# Fitting an antibody to an HNH nuclease domain-containing protein

How does an antibody grip a surface where acids, bases and hydrophobic side chains sit side by side? This site on an HNH nuclease domain-containing protein from Mesorhizobium mixes all three across its helices and loops. Covering the greasy patches means also accommodating polar groups that would otherwise bond to water.

Target sequence: MAGGGLMVKSTLPPRFKFSSAPRFKAIEVKTNTGRHRISPRKRGYDARWDRLAMAFRRANPYCRFCEQEGRDGLADVTDHILPAHEYPDLRYVWSNFQSLCSFHHDNLKQKLEHYARKNGLLDKLAEWSADPDSRPVHLRPIPK

Starting antibody Fv: VH: QVQLVQSGGGVVQPGRSLKLSCLASGYNITDYNMNWVKQRPGRGLEWIGRIWPRVGLTHYNQDFKDRFTISRDKSKNTLYLQMNSLRPEDTAVYYCARNKKQGLGDWGQGTLVTVSS VL: DIQMTQSPSTLSASVGDRVTITCKASENILDFLSWYQQKPGKAPKLLIYGATFLQTGVPSRFSGSGSGTDFTLTISSLQPDDFATYYCGQNAKLPVTFGQGTKVEVK

Predicted structure:
């Protein structure tokens, strides 16, 4: 049972440390959630997300999925490892963020989320982000 | 090399508590779901629950959720199982295990807990 | 909860035999089925993940097949090191559940 069964300790994001030494400027990202009910008040709420997302990419400038594939791809977006719609208490939790390039975000991560929703497997997205060999077979990286 | 080194077991009386530890090395525990599994002597495997240590998200087998709590200390790379109100049927070997490759890919050596009067 | 039923519970075999162990899930678990080997006094060891893929370091005489609800572990030519208890486990749906085990022992 999802709702009242979520047990997350210390859900507040850790204090951001600007002393982390990023070597690269994060690319400014205009996020589009695919939801068409954005209002001015949601834009203000999106401003908190925009600040956190930019700070995260400044500290984490490389696409996580590119690195797993042996490449040094730059991050274009800050992605929720577990999607915020189903996990609203994790929306602003720094530990639930990862940096992705637009290709991986819009293709591989979207496909993983769709597959997870279709099959009731959302709780596997953390594993699938960390371990490509745990992904559904048709969504694993092609061997080099 | 990934290793999961367990500690904290022993002999206790019914109604008492124990806290088991599982120290991970060779990887950062925040990157993988971590599990506790119970095995009574001569019996099969029973899943207790799981934590995603990165954010502390837990899921429990209903048989254990009221008495057992899974936690972690990210700075020590360590997973814990707090066991309260222990009963004789809790006598078992307890394993920690890491999710990997759609299964429990790495296992600790096991910790024996004996609950007897 | 998804029930995992293994057959047989005990199997007597000789070195060189072909050994087949089956595992049935009470509902569709896709390919989220793993096989584990456990020797007395030791932790379980992952053999097969994703129903059919060999874990690193596992001999090629082990193979897995099946999807959905019916799964099989096969040892093509049993070796002395293979006398152990084998478990299937599903990780498609919480709670994670295991079969009751199959003990492979010397005939």

All structures and binding effects here come from computation rather than experiment. HC and LC mark the antibody's heavy and light chains, each numbered sequentially, and residues without a prefix belong to the target. Each mutant is built on the best design so far and compared with it.

## HC Y32S + HC W52Y

HC Y32 in CDR-H1 rests against D131, while HC W52 in CDR-H2 covers the hydrophobic I81, L82 and A126. Shrinking both ranks worse, so the starting design stays. The mutant cannot be placed reliably on the target. Lost aromatic packing is a plausible cause, though either mutation could be responsible.

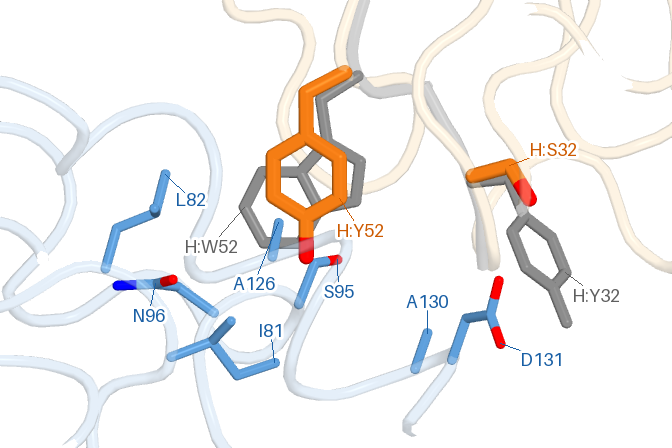
HC Y32S + HC W52Y near I81, L82, A126 and D131, with old side chains gray, new ones orange and target residues blue. Only one of the repeated predictions is pictured each time, with dashes for its possible hydrogen bonds; the description keeps to bonds found in a majority of the models.

## HC K101S + LC A92L

HC K101 in CDR-H3 hydrogen-bonds through its backbone to D131 and S134, and LC A92 in CDR-L3 grazes L121 and K124. The pair is predicted to be neutral and is dropped.

Serine keeps the backbone bonds, which need no lysine side chain. Leucine reaches L121, but LC F32 loses that contact and LC L30 leaves N119, perhaps cancelling the gain.

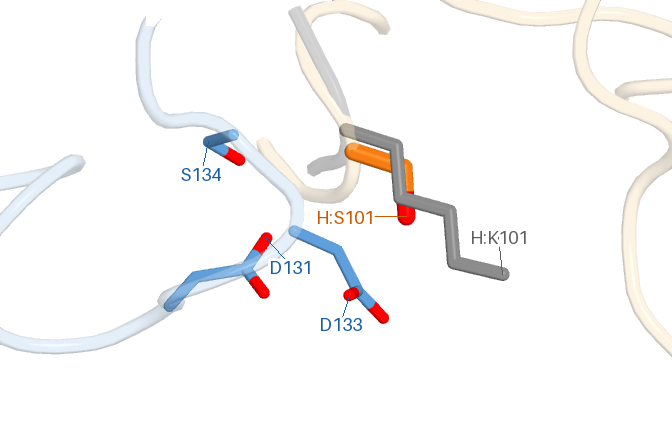
HC K101S beside D131, D133 and S134.

## HC Q102N

HC Q102 in CDR-H3 lies against S134 and hydrogen-bonds to the backbone of S134 and R135. Asparagine, one methylene shorter, ranks better and is kept.

It holds on to S134, gives up R135, and adds a hydrogen bond to W128 and a backbone bond to E127. The HC K101 backbone also reaches E127, although HC K100 loses its salt bridge to D131. The shorter amide probably lets the loop settle closer to this helix.

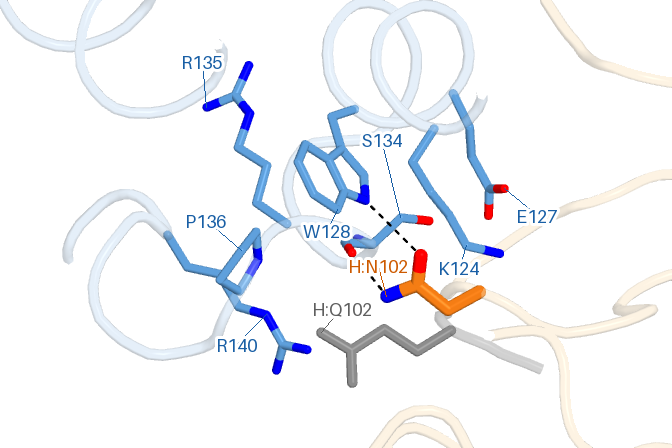
HC Q102N among E127, W128, S134 and R135.

## HC D31E + HC K101R

HC D31 in CDR-H1, initially salt-bridged to R64, now only brushes R64 and A130. HC K101 leans on D133 alongside its backbone bonds. This mutant is predicted to bind more tightly, and both mutations carry forward.

Glutamate restores the R64 bridge and arginine forms one with D133, though some hydrogen bonds go, including the recent one to W128. Both mutations preserve charge while adding reach, which likely helps, but their contributions cannot be separated.

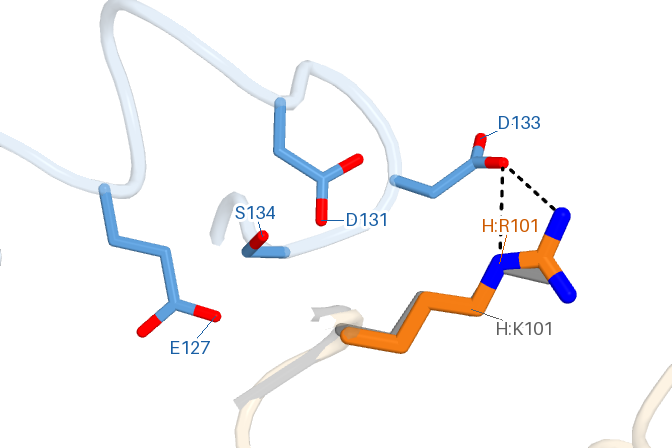
HC K101R with E127, D131, D133 and S134.

## HC H59Y

HC H59 in CDR-H2 has no consistent contact with the target. With tyrosine here the ranking is essentially unchanged, so histidine stays. The new ring meets D123 and the antibody shifts, apparently for no net gain.

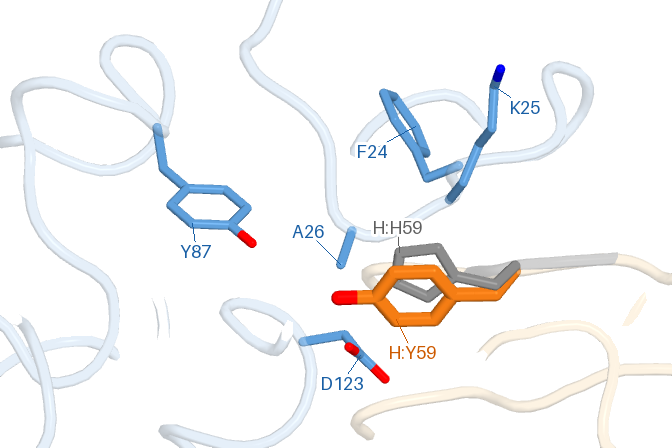
HC H59Y near Y87 and D123, with the old binder overlaid on the new pose.

## HC H59Y + LC V96Y

The same tyrosine now comes with another in CDR-L3, where LC V96, like HC H59, lacks a steady target partner. Together they are predicted to be beneficial, and both are kept.

The antibody repositions, with HC Y59 skimming G4, Y87 and D123 and LC Y96 just reaching K124. HC N99 loses its hydrogen bond to E127. Comparison with the previous mutant points to LC V96Y, alone or through the pairing, but these faint contacts do not explain the gain.

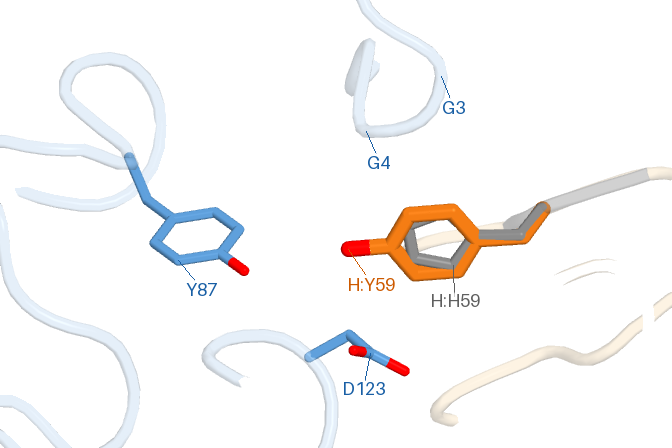
HC H59Y near G4, Y87 and D123, with the old binder overlaid on the new pose.

## HC R54F + LC F53S

HC R54 in CDR-H2 contacts I81 and hydrogen-bonds with S95, despite sitting near the like-charged R64. LC F53 in CDR-L2 covers V137. The mutant ranks far worse and is discarded.

Its binding geometry is uncertain. Phenylalanine cannot supply side-chain hydrogen bonds and serine offers V137 little nonpolar surface, so both sites may suffer.

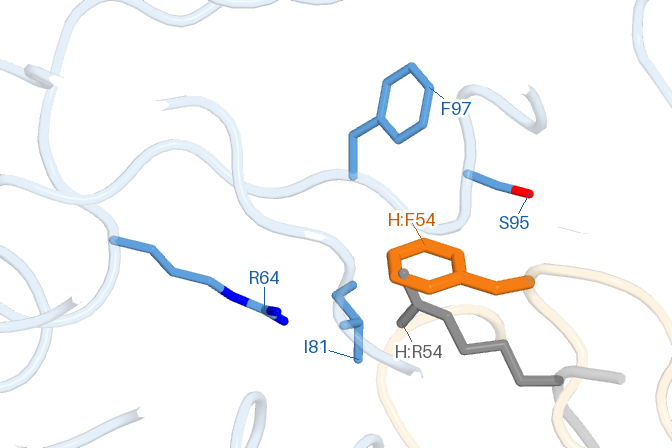
HC R54F beside R64, I81, S95 and F97.

## LC L30I + LC A92F

LC L30 in CDR-L1 sits against N119, while little LC A92 hardly reaches L121 and K124. Tighter binding is predicted, making this the best design so far.

In a shifted pose, phenylalanine presses on L121, while isoleucine only grazes Y115 and N119. Covering the hydrophobic leucine is the likelier benefit, though neither mutation is tested alone.

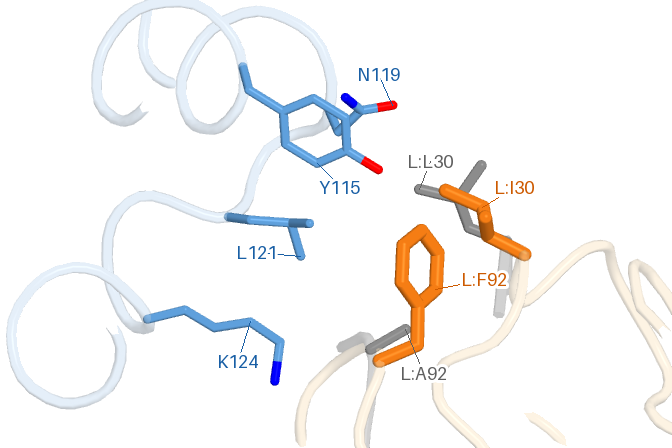
LC L30I + LC A92F facing Y115, N119, L121 and K124.

## HC R54T + LC F92T

Threonine replaces both HC R54, bonded to S95, and LC F92, resting on L121. The combination is predicted to be deleterious and is set aside.

The antibody moves. HC T54 still touches S95 but makes no hydrogen bonds to it, and LC T92 scarcely reaches L121. Either loss could account for the decline.

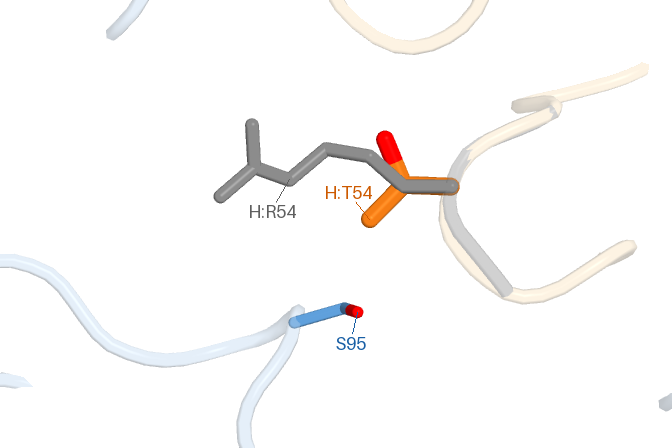
HC R54T next to S95, with the old binder overlaid on the new pose.

## HC R54L + LC F92W

The same partners of S95 and L121 become leucine and tryptophan, respectively. This mutant is predicted to bind far more weakly, and neither mutation is kept.

Leucine touches S95 without hydrogen bonding. Tryptophan spreads across Y115, N119 and L121, but the pose changes: HC V55 loses N96, LC F32 loses L121 and LC F53 loses V137. The bigger ring may displace its neighbors, compounding the missing bonds.

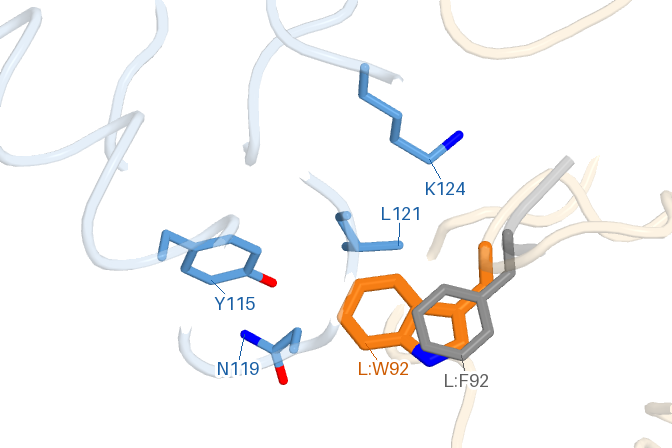
LC F92W with Y115, N119, L121 and K124.

## HC N99Y + LC F32D

HC N99 in CDR-H3 abuts E127, and LC F32 in CDR-L1 nestles among L121, K124 and W128. The pair ranks much worse and is rejected.

No dependable model of the complex emerges. Aspartate might pair with K124 but seems a poor substitute for a ring against leucine and tryptophan, and tyrosine may crowd E127.

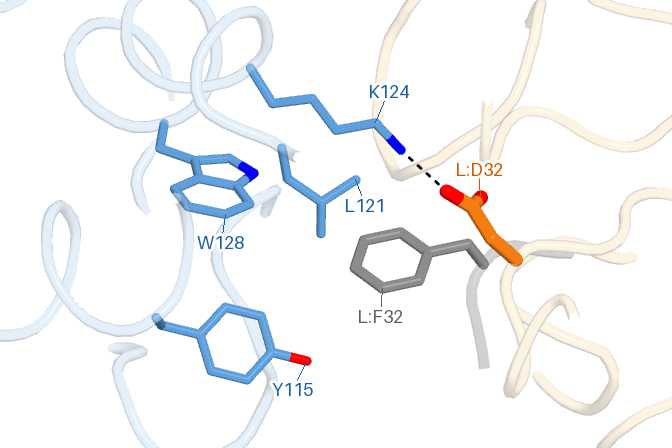
LC F32D among Y115, L121, K124 and W128.

## HC Y59H + LC F53Y

In the best design so far, HC Y59 lies against D123 and LC F53 against V137. Restoring histidine to the first and adding a hydroxyl to the second ranks worse, so neither stays.

As the antibody shifts, histidine contacts L6 instead of D123, and HC N99 leaves E127. LC Y53 still covers V137, suggesting that the cost lies along the helix bearing D123 and E127.

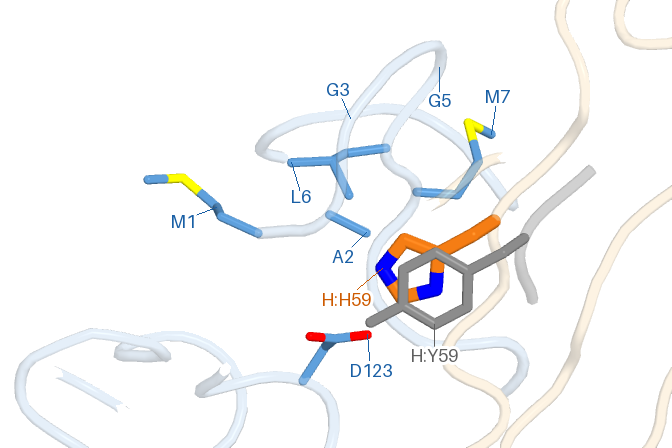
HC Y59H near L6, M7 and D123.

## HC N33S

HC N33 in CDR-H1 makes only glancing contact with D123 and E127. Serine is predicted to weaken binding and is not adopted.

It has no stable target contact, and in the altered pose HC W52 loses N96, although HC N99 regains its E127 hydrogen bond. Asparagine may help position the neighboring loops.

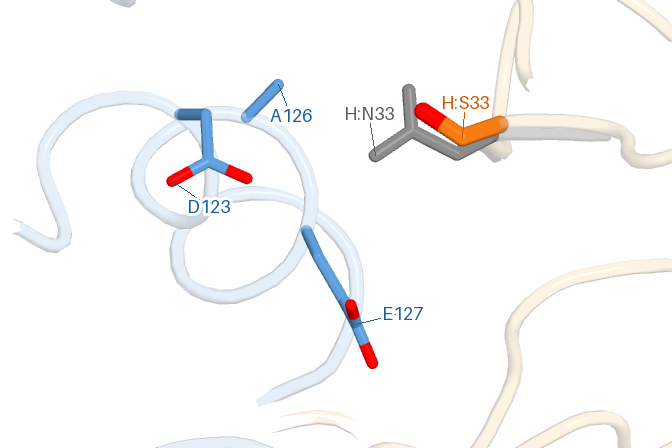
HC N33S beside D123, A126 and E127.

## HC Y32M + HC R54N

HC Y32 now just skims A130 and D131, while HC R54 hydrogen-bonds with S95. The predicted effect is neutral, leaving the best design so far unchanged.

Asparagine preserves the S95 bonds that threonine and leucine lose, suggesting that hydrogen bonding matters more here than charge. Methionine settles against E127 and A130 and could also be offsetting a cost. With the shift, HC N99 bonds to E127, but HC V55 leaves N96 and HC K100 leaves D131.

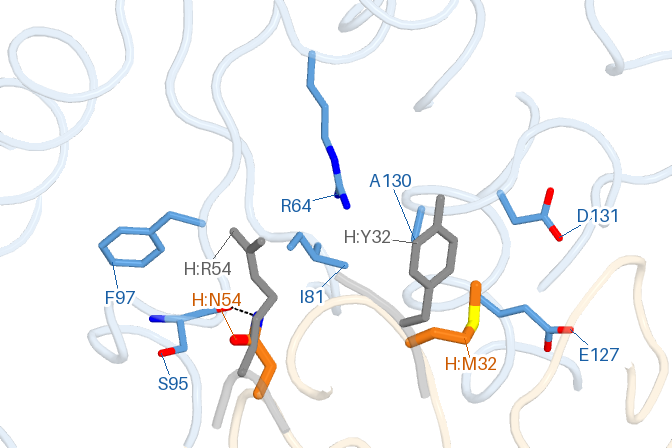
HC Y32M + HC R54N with R64, S95, E127 and A130.

## HC E31T + HC Y59M

HC E31 by now only brushes R64 and A130, and HC Y59 rests on D123. Replacing them ranks worse, so both remain.

The pose changes, threonine retains just a trace of contact with A130, and methionine finds no steady partner. Losing the ring at D123 or the negative charge near R64 could explain the result.

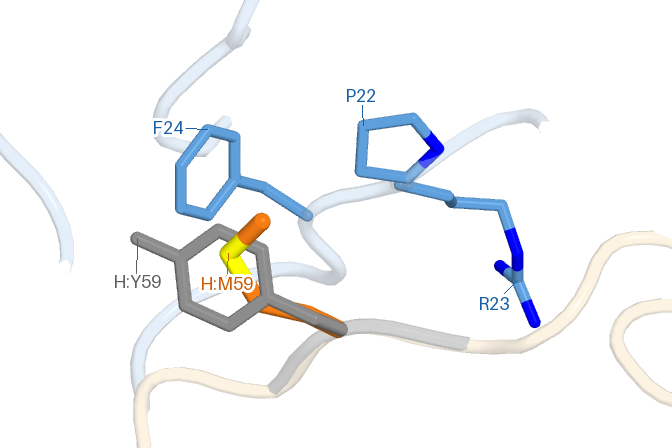
HC Y59M with P22, R23 and F24, the old binder overlaid on the new pose.

## HC E31R + LC Y49F

This mutant reverses the charge of HC E31 near R64 and removes the hydroxyl from framework residue LC Y49, which lightly touches D133 and R140. It is predicted to be strongly deleterious and is dropped.

Arginine only grazes A130, phenylalanine only grazes D133, and HC N99 loses E127 as the antibody moves. Repulsion from R64 is a reasonable suspect, but the framework mutation may contribute.

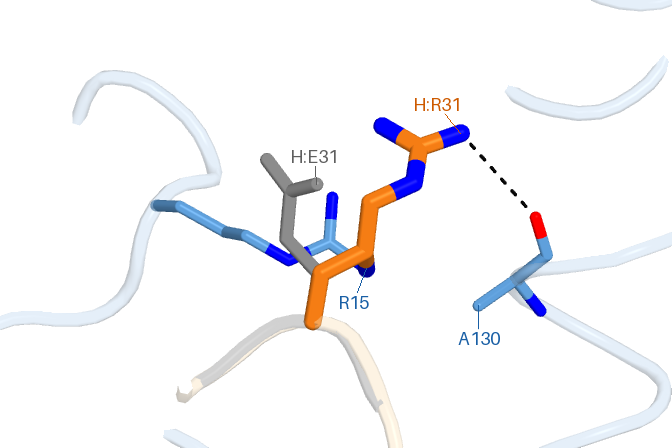
HC E31R near R15 and A130, with the old binder overlaid on the new pose.

## What this target wants from a binder

The best design overall comes from the LC L30I + LC A92F step and ranks far better than the start. It carries HC D31E + HC H59Y + HC K101R + HC Q102N + LC L30I + LC A92F + LC V96Y, and its interface is predicted with confidence.

Final Fv: VH: QVQLVQSGGGVVQPGRSLKLSCLASGYNITEYNMNWVKQRPGRGLEWIGRIWPRVGLTYYNQDFKDRFTISRDKSKNTLYLQMNSLRPEDTAVYYCARNKRNGLGDWGQGTLVTVSS VL: DIQMTQSPSTLSASVGDRVTITCKASENIIDFLSWYQQKPGKAPKLLIYGATFLQTGVPSRFSGSGSGTDFTLTISSLQPDDFATYYCGQNFKLPYTFGQGTKVEVK

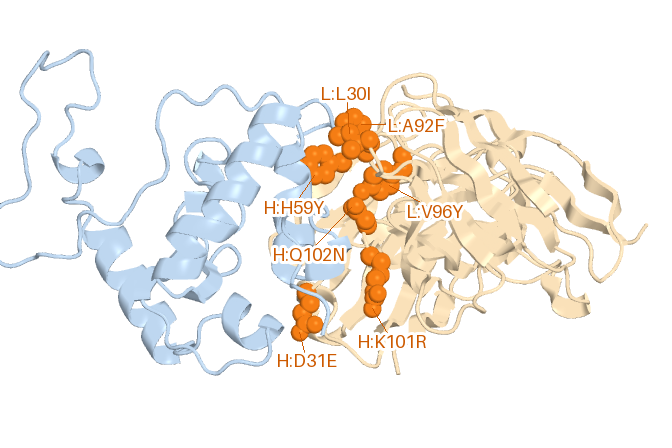
The final complex, with the target pale blue, the binder pale orange and side chains that differ from the start as orange spheres.

The predictions favor aromatic cover for the hydrophobic patches: HC W52 over I81, L82 and A126, LC F32 and LC F92 around L121, and LC F53 on V137. HC V55 adds a smaller nonpolar contact with L90.

At polar sites they favor matched reach and charge. HC N102 offers a short amide to S134, HC R101 pairs with D133, and HC R50 pairs with D123 beside HC Y59. HC position 54 appears to need a side chain that maintains the S95 hydrogen bonds, as arginine and asparagine do, and an acid suits HC position 31 near R64.

They disfavor shrinking the aromatic contacts, placing hydrophobic residues at HC position 54 or positive charge at HC position 31, and adding bulk at HC N99 or LC F92. Those cautions come from paired mutations and remain tentative. The case for keeping HC N33 over serine is more direct, and shows that even a residue with little target contact can matter to predicted binding.